Varying a nanobody against a carboxysome shell protein

The surface covered by this nanobody was a stretch of beta sheet, a short helix beside it, and the loop leading into that helix. It mixed hydrophobic side chains with a few charged groups and exposed backbone atoms available for hydrogen bonding. It belonged to the target, a carboxysome shell protein from Eubacteriales.

Target sequence: MYSLGFIETMGYVPAFQVADTMAKAADVEIVKKVWVGAGLVTIVIKGEISAIHTALDAGAAAANQTGCLEACLAVAHPAKSLVRMIGIEE

Starting nanobody: QVQLVESGGGLVQAGGSLRLSCAASGFTSSLIYMAWFRRAPGKEREFVAAILWGLRSPFYTDSVKGRFTISRDHAKNTVSLQMNSLRPEDTAVYYCATEFQGDSPDYWGQGTRVTVSA

Computed backbone of the complex, before any changes:
């Protein structure tokens, strides 16, 4: 049983920085990077809910220092529909 | 109690457009997403488009990118799916789905039928 975390930044470079920060802050796996245009990038992480919260807190703090944070979201028990929607094969 | 109500389905000729709507009501928890899935005759339900509540960027399956646009209404828990350049293979029952934070199952509407004639 795992949880998902989502963090959305403005800009590709901030997204890389946030992904690195999250991976170092907690035991989470980056499972998807989504670039949908208009400069927005979403990073999806997988892990235990406590690790997700720790990673998102660290990532949001890093993104906020440069004003690049757009959103973040934690989902404790994602339904199969959400997993399929994101395209994660686990 | 949670209710999802789809509307806007119908019959349209190939190349035409339709706009579907889905309204969610009867909940006290935060929504995680609102999404559209479709089921064509003889096939399993497949993902079409979604908005995660709290993110700005929507998600689309590859076959509808550039033709379909999902959007969220300003003051309501409502999403719309603008379907342009429709083709016969888009014929399906379109379902709205959502999920709430916590230990809740995902919820599905009754579906709205879209038929695209050649």
């Amino acid at each position: 049983m795992y949880s998902l975390g989502f963090i959305e930044t403005m800009g590709y470079v901030p997204a890389f920085q946030v992904a690195d920060t999250m991976a170092k802050a907690a035991d989470v796996e980056i499972v998807k990077k989504v670039w949908v245009g208009a400069g927005l990038v979403t990073i999806v992480i997988k892990g235990e809910i406590s690790a997700i919260h720790t990673a998102l807190d660290a990532g949001a703090a890093a993104a906020n220092q440069t004003g690049c944070l757009e959103a973040c979201l934690a989902v404790a028990h994602p339904a199969k529909s959400l997993v399929r929607m994101i395209g994660i094969e686990e | 109690q949670v209710q999802l109500v789809e509307s806007g389905g119908g019959l349209v000729q190939a190349g035409g457009s339709l706009r579907l709507s889905c309204a969610a009501s009867g909940f006290t928890s935060s929504l995680i997403y609102m999404a559209w899935f479709r089921r064509a005759p003889g096939k399993e339900r497949e993902f079409v488009a979604a908005i995660l509540w709290g993110l700005r960027s929507p998600f689309y399956t590859d076959s509808v990118k550039g033709r379909f646009t999902i959007s969220r209404d300003h003051a309501k828990n409502t999403v719309s799916l603008q379907m342009n350049s429709l083709r016969p293979e888009d014929t399906a029952v379109y379902y709205c789905a959502t999920e709430f934070q916590g230990d809740s199952p995902d919820y599905w509407g009754q579906g709205t039928r879209v038929t695209v004639s050649a």

All structures and effects on binding here were computed, not measured, and rest on how a structure prediction model judged the interface. Residues are numbered sequentially along each chain, not by an antibody scheme. Each trial was made from the running best, initially the starting nanobody, and compared with it.

Trial 1, I32F in CDR1, was expected to hurt binding. The isoleucine had rested against the target's V75, and with phenylalanine the nanobody could not be placed reliably. The ring may have been too bulky, but there were no dependable contacts to confirm that.

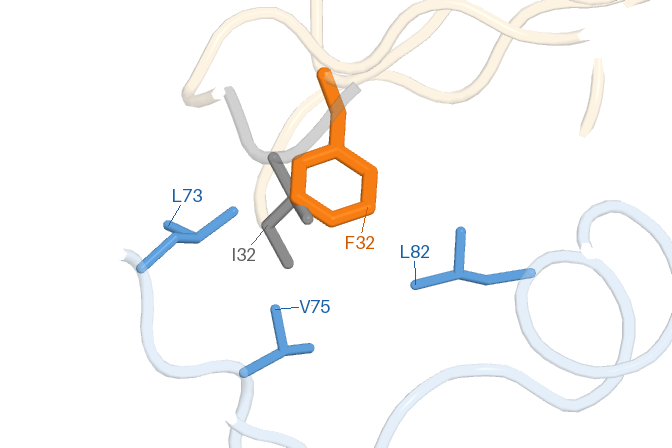
I32F near the target's L73, V75 and L82, with the old side chain in gray, the new one in orange and target residues in blue. Dashes in these pictures mark polar contacts in a single prediction; the text counts only contacts that most of the models share.

Trial 2 combined L55R, R56H and P58V in CDR2, and the modelled interface deteriorated. The binder's L55 had lain against the target's F6, E8 and A71, while R56 made a backbone hydrogen bond to E8 and a salt bridge with E70. P58 only grazed the target's V36. No trustworthy pose emerged. Adding charge at a largely hydrophobic spot and removing a salt bridge partner were both plausible causes.

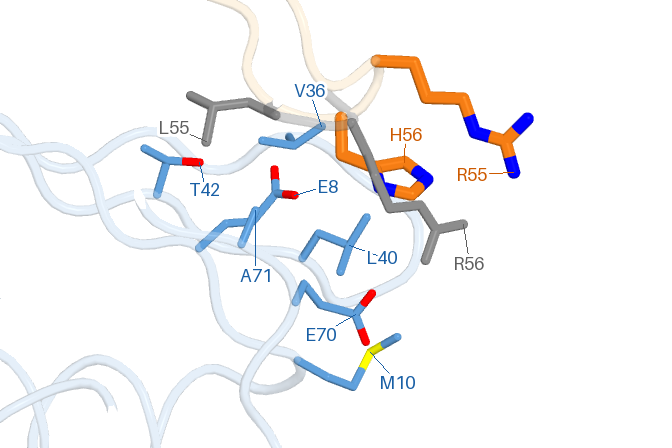
L55R and R56H beside the target's E8, L40, E70 and A71.

In trial 3, F59I in CDR2 left predicted binding about the same and was not kept. The phenylalanine had touched the target's V34 and I86, whereas isoleucine found no consistent partner. Small gains elsewhere, including another hydrogen bond from the binder's D106 to the target's S81, may have offset the loss.

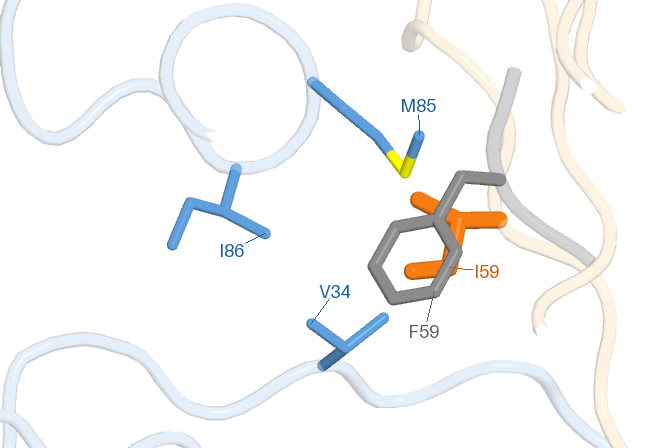
F59I near the target's V34, M85 and I86.

Trial 4 made L55F, and the modelled interface improved. The ring kept leucine's contacts with the target's F6, E8 and A71 and also reached I7, T42, C72 and L73. A broad, flat side chain probably covered this part of the sheet more completely. Elsewhere, the binder's Y33 gained a hydrogen bond to the backbone of the target's L82, although the binder's L52 lost touch with L73. This variant became the running best.

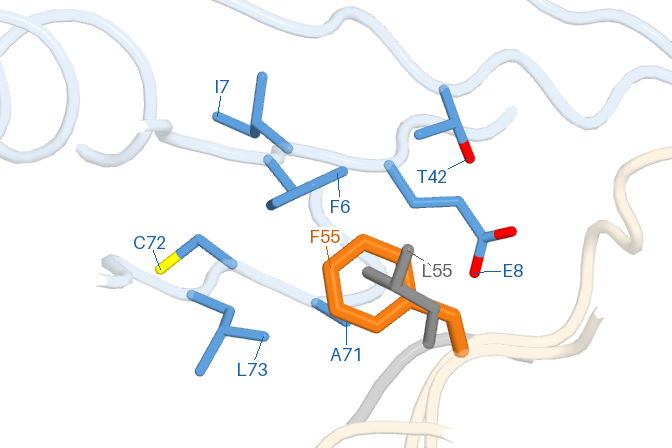
L55F among the target's F6, I7, E8, T42, A71, C72 and L73.

Trial 5, with F55I, R56T and S57H, was expected to hurt badly. These mutations replaced the ring on the sheet, the arginine paired with the target's E70, and a serine hydrogen-bonded to the target's E8. The resulting complex was too uncertain to interpret, so blame could not be divided among them.

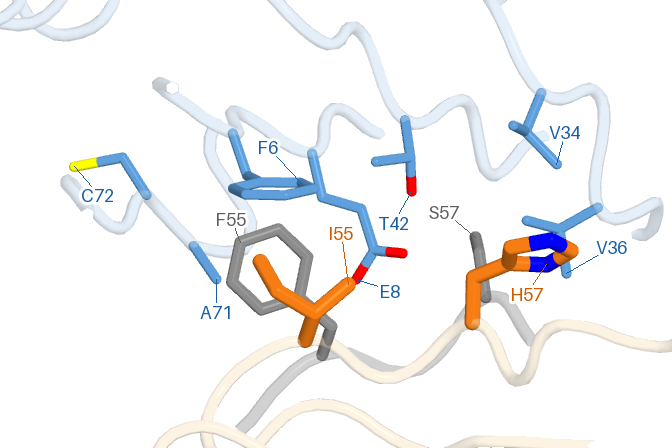
F55I and S57H near the target's F6, E8, V36 and T42.

With D106Y in CDR3, trial 6 saw the modelled interface deteriorate. The aspartate had touched the target's A79 and hydrogen-bonded to both the side chain and backbone of S81. Tyrosine merely brushed S81. That serine sits at the start of the helix, where free backbone NH groups welcome a short, negatively charged side chain, which likely explained the preference.

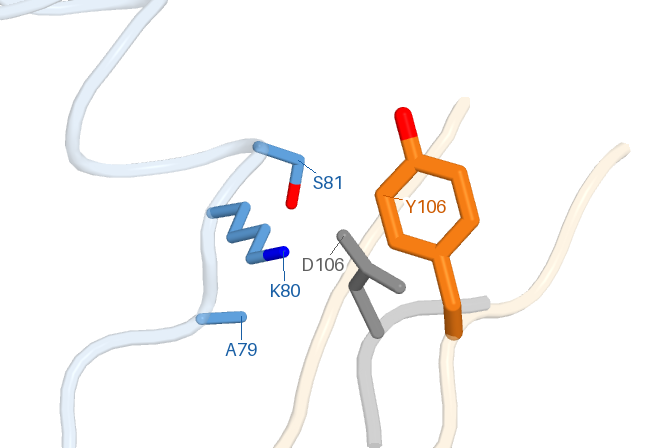
D106Y beside the target's A79, K80 and S81.

Trial 7 brought together Y33F, F55I and F59Y, and the modelled interface deteriorated sharply. In CDR1, Y33 had hydrogen-bonded to the target's S81 and the backbone of L82, and phenylalanine lacks its hydroxyl. The binder's F55 and F59 had both lain against the sheet. The variant had no reliable placement, leaving each mutation's share unknown.

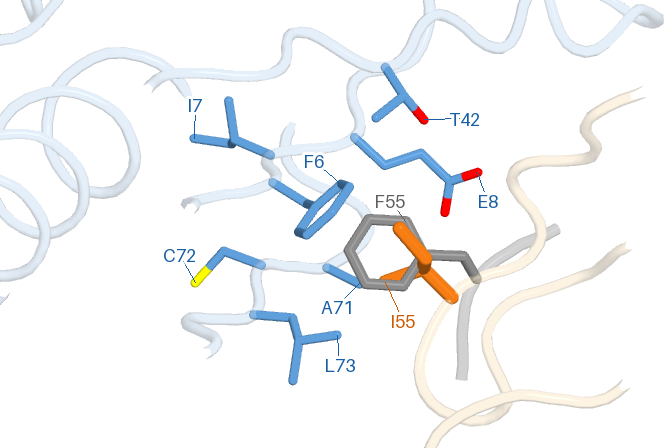
F55I with the target's F6, E8, T42, A71 and L73.

Trial 8, E99W in CDR3, was expected to make little difference and was set aside. Glutamate had touched the target's A79 and hydrogen-bonded to its backbone. Tryptophan gave up that bond but spread over V75, P78, A79 and L82, apparently an even trade.

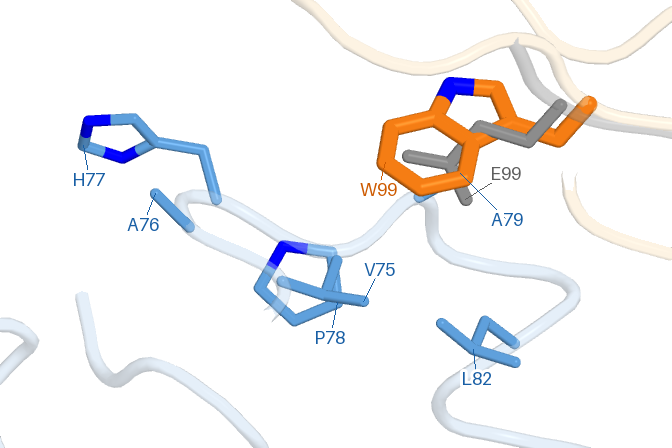
E99W near the target's V75, P78, A79 and L82.

In trial 9, F55L, D103H and D106T were together expected to hurt. Leucine fell back to the target's F6, E8 and A71. Threonine kept a hydrogen bond to the target's S81 but lost the one to its backbone, while the histidine settled against the target's H77. Since leucine had already ranked below phenylalanine at position 55, that reversal probably contributed.

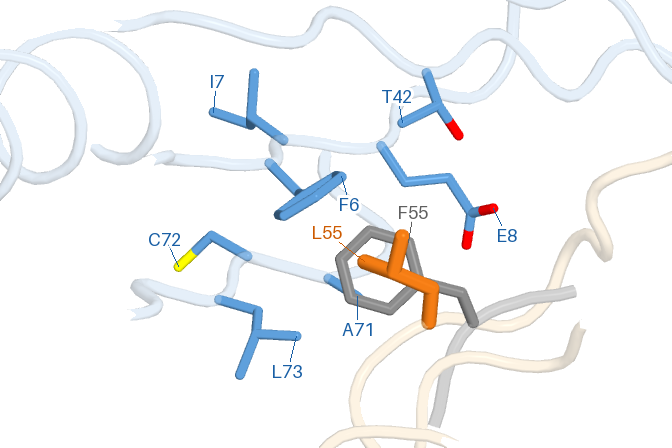
F55L among the target's F6, E8, A71 and L73.

Trial 10 tested F55I alone, and the modelled interface deteriorated. Like leucine, isoleucine reached the target's F6, E8 and A71 but missed I7, T42, C72 and L73, suggesting that hydrophobicity could not substitute for the ring's shape. The decline was smaller than in trials 5 and 7, so the accompanying mutations there probably added harm of their own.

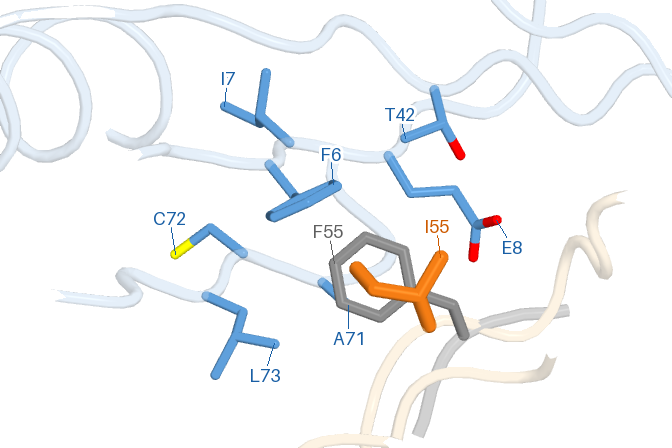
F55I beside the target's F6, I7, E8, T42, A71, C72 and L73.

P58T in CDR2, the mutation in trial 11, was expected to hurt binding. In the running best, proline leaned on the target's V36, whereas threonine only skimmed V34. The salt bridge from the binder's R56 to E70 also disappeared, as did the hydrogen bond from the binder's Y33 to S81. Proline's rigidity may have helped hold its neighbours in position.

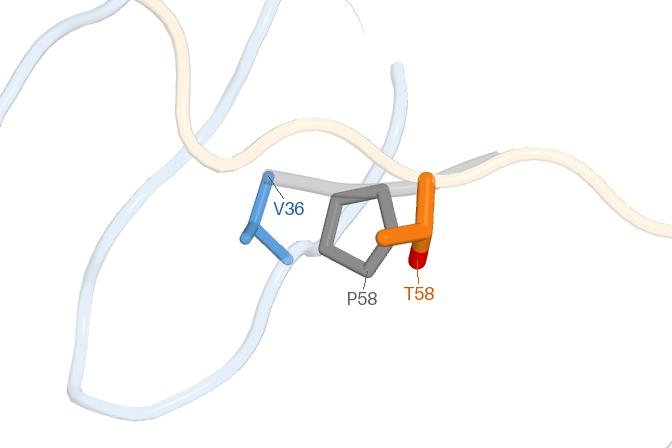
P58T next to the target's V36.

Trial 12 introduced E99S, and the modelled interface improved. Serine hardly reached the target's A79 and lost glutamate's hydrogen bond, while the binder's Q101 gained one to the backbone of the target's A74. These contacts did not clearly explain the gain. Perhaps a negative charge was costly against this loop, and tryptophan's bulk had cancelled the benefit of removing it. S99 joined F55 in the running best.

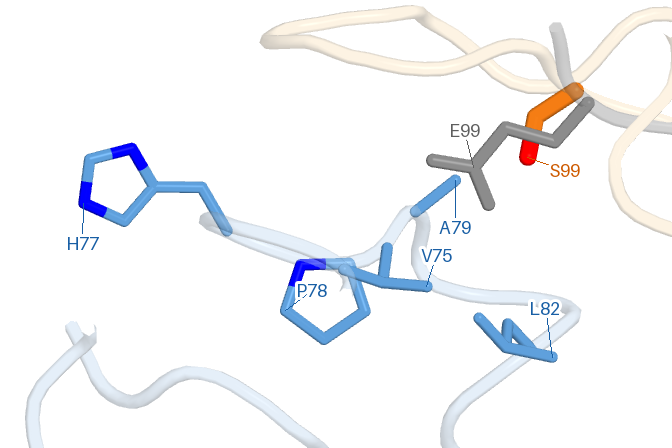
E99S near the target's H77, P78 and A79.

Trial 13 combined G54N in CDR2 with S99Q and P105E in CDR3, a set expected to help. Glutamine hydrogen-bonded to the backbone of the target's H77 and A79 and nestled against P78 and A79, though the binder's Q101 lost its bond to A74. Glutamine has glutamate's reach without the charge, and its amide can both donate and accept hydrogen bonds. Binder positions 54 and 105 stayed at the fringe, near the target's A71 and A79 respectively. The clearest new contacts were therefore at position 99, but no variant isolated their effect. All three mutations were carried forward.

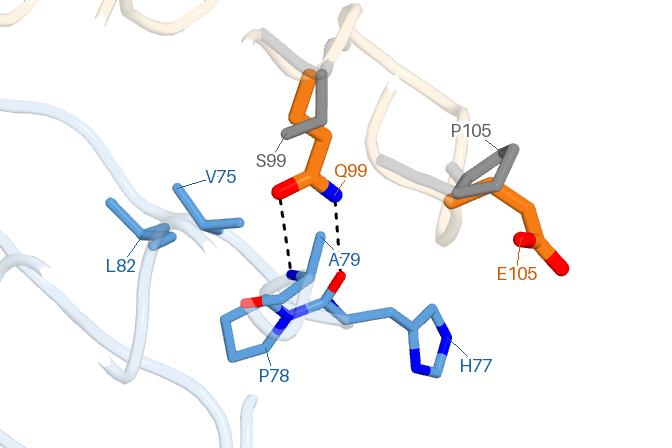
S99Q and P105E beside the target's H77, P78, A79 and L82.

In trial 14, F59H made the modelled interface deteriorate severely. Phenylalanine had contacted the target's K32, V34 and M85, and histidine retained only V34. Lost contact alone seemed an incomplete explanation, because isoleucine had been tolerated here, albeit in an earlier design. More likely, a polar ring was poorly suited to these mostly hydrophobic surroundings.

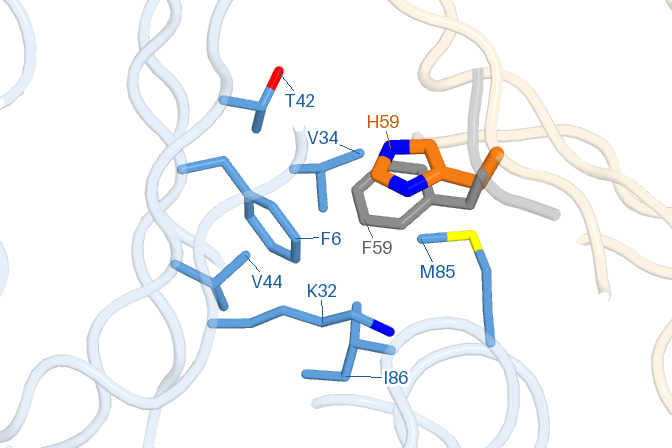
F59H among the target's K32, V34, V44 and M85.

Trial 15, R56K, left the modelled interface essentially unchanged. Lysine reproduced arginine's backbone hydrogen bond to the target's E8, its contact with L40 and its salt bridge with E70. Either long, positive side chain seemed to serve, and the running best kept arginine.

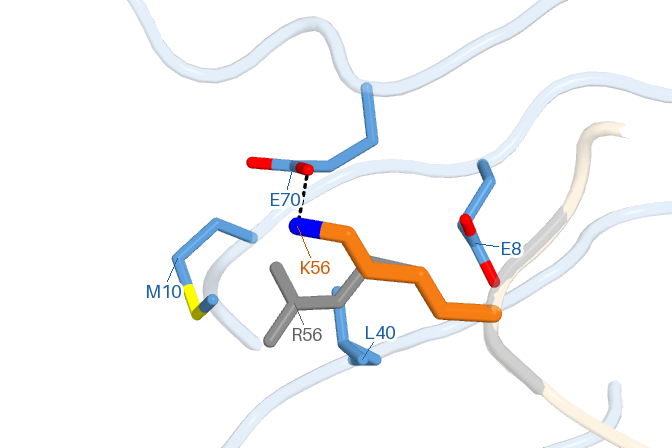
R56K near the target's E8, M10, L40 and E70.

Trial 16 made Y33V, F55P and S104L, which were expected to hurt greatly. The binder's Y33 had been bonded to the target's helix and F55 had covered the sheet, while S104 lay just within reach of the target's H77 and A79. The prediction gave no dependable arrangement of the two proteins. Losing both rings was a plausible cause, and proline may also have distorted CDR2.

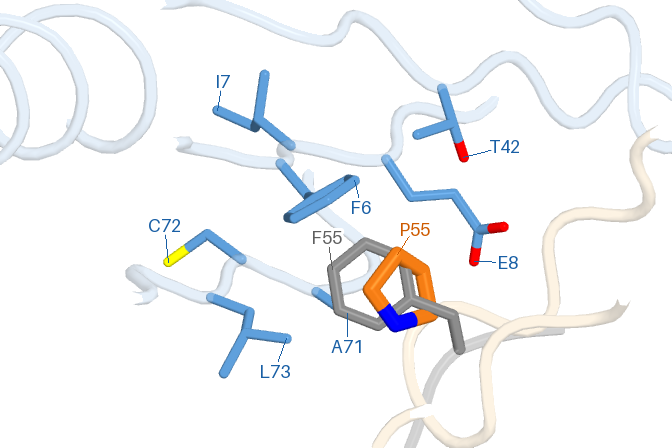
F55P with the target's F6, E8, T42, A71 and L73.

With F55W in trial 17, the modelled interface deteriorated steeply. Tryptophan still met the target's F6, I7, E8, A71 and C72 but lost T42 and L73, and the binder's L52 came away from the target's M85. The larger ring probably could not seat itself as phenylalanine had. Together with leucine and isoleucine, it pointed to a site selective for both size and shape.

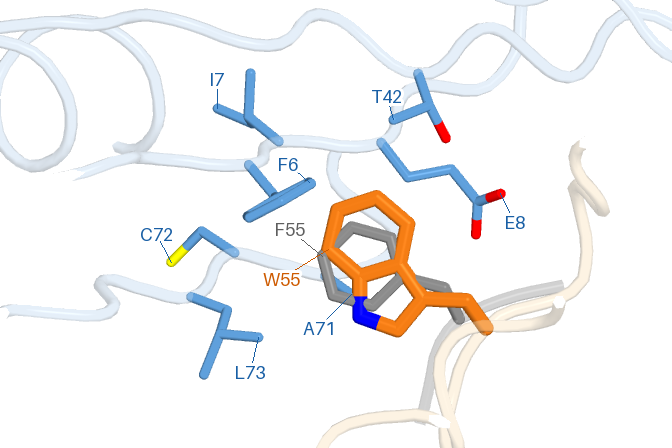
F55W among the target's F6, I7, E8, T42, A71, C72 and L73.

The best design overall was the one from trial 13, which differed from the start by G54N, L55F, E99Q and P105E. Its interface was predicted with confidence and ranked far above the starting one.

Final nanobody: QVQLVESGGGLVQAGGSLRLSCAASGFTSSLIYMAWFRRAPGKEREFVAAILWNFRSPFYTDSVKGRFTISRDHAKNTVSLQMNSLRPEDTAVYYCATQFQGDSEDYWGQGTRVTVSA

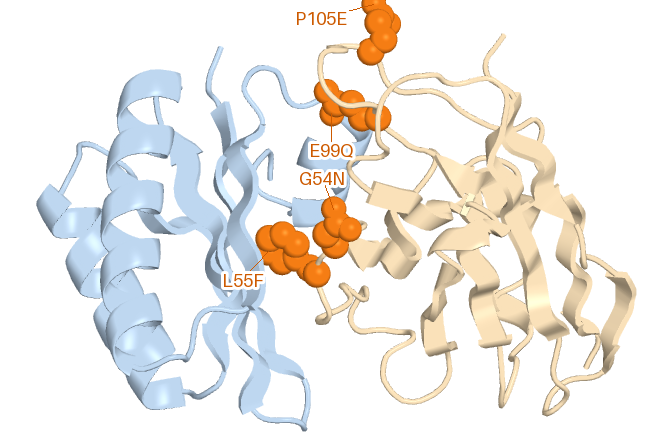
The whole final complex, with the target in pale blue, the binder in pale orange and the side chains that differ from the start as orange spheres.

On the target's sheet, the predictions favor phenylalanine at binder position 55, covering the patch around the target's F6, T42 and L73. Beside it they favor arginine or lysine at 56 to pair with the target's E70, proline at 58 against V36, and a nonpolar residue such as phenylalanine at 59, near V34 and M85. The best design also kept the hydrogen bonds from binder positions 56 and 57 to the target's E8.

Along the target's loop and helix, they favor aspartate at binder position 106 to engage S81, and an uncharged polar residue at 99, with serine supported on its own and glutamine only in combination. Tyrosine at 33 supplied further hydrogen bonds to the helix, though it was never varied alone. The choices to avoid, by these predictions, are leucine, isoleucine or tryptophan at 55, threonine at 58, histidine at 59, and the bulky rings tried at 32 and 106.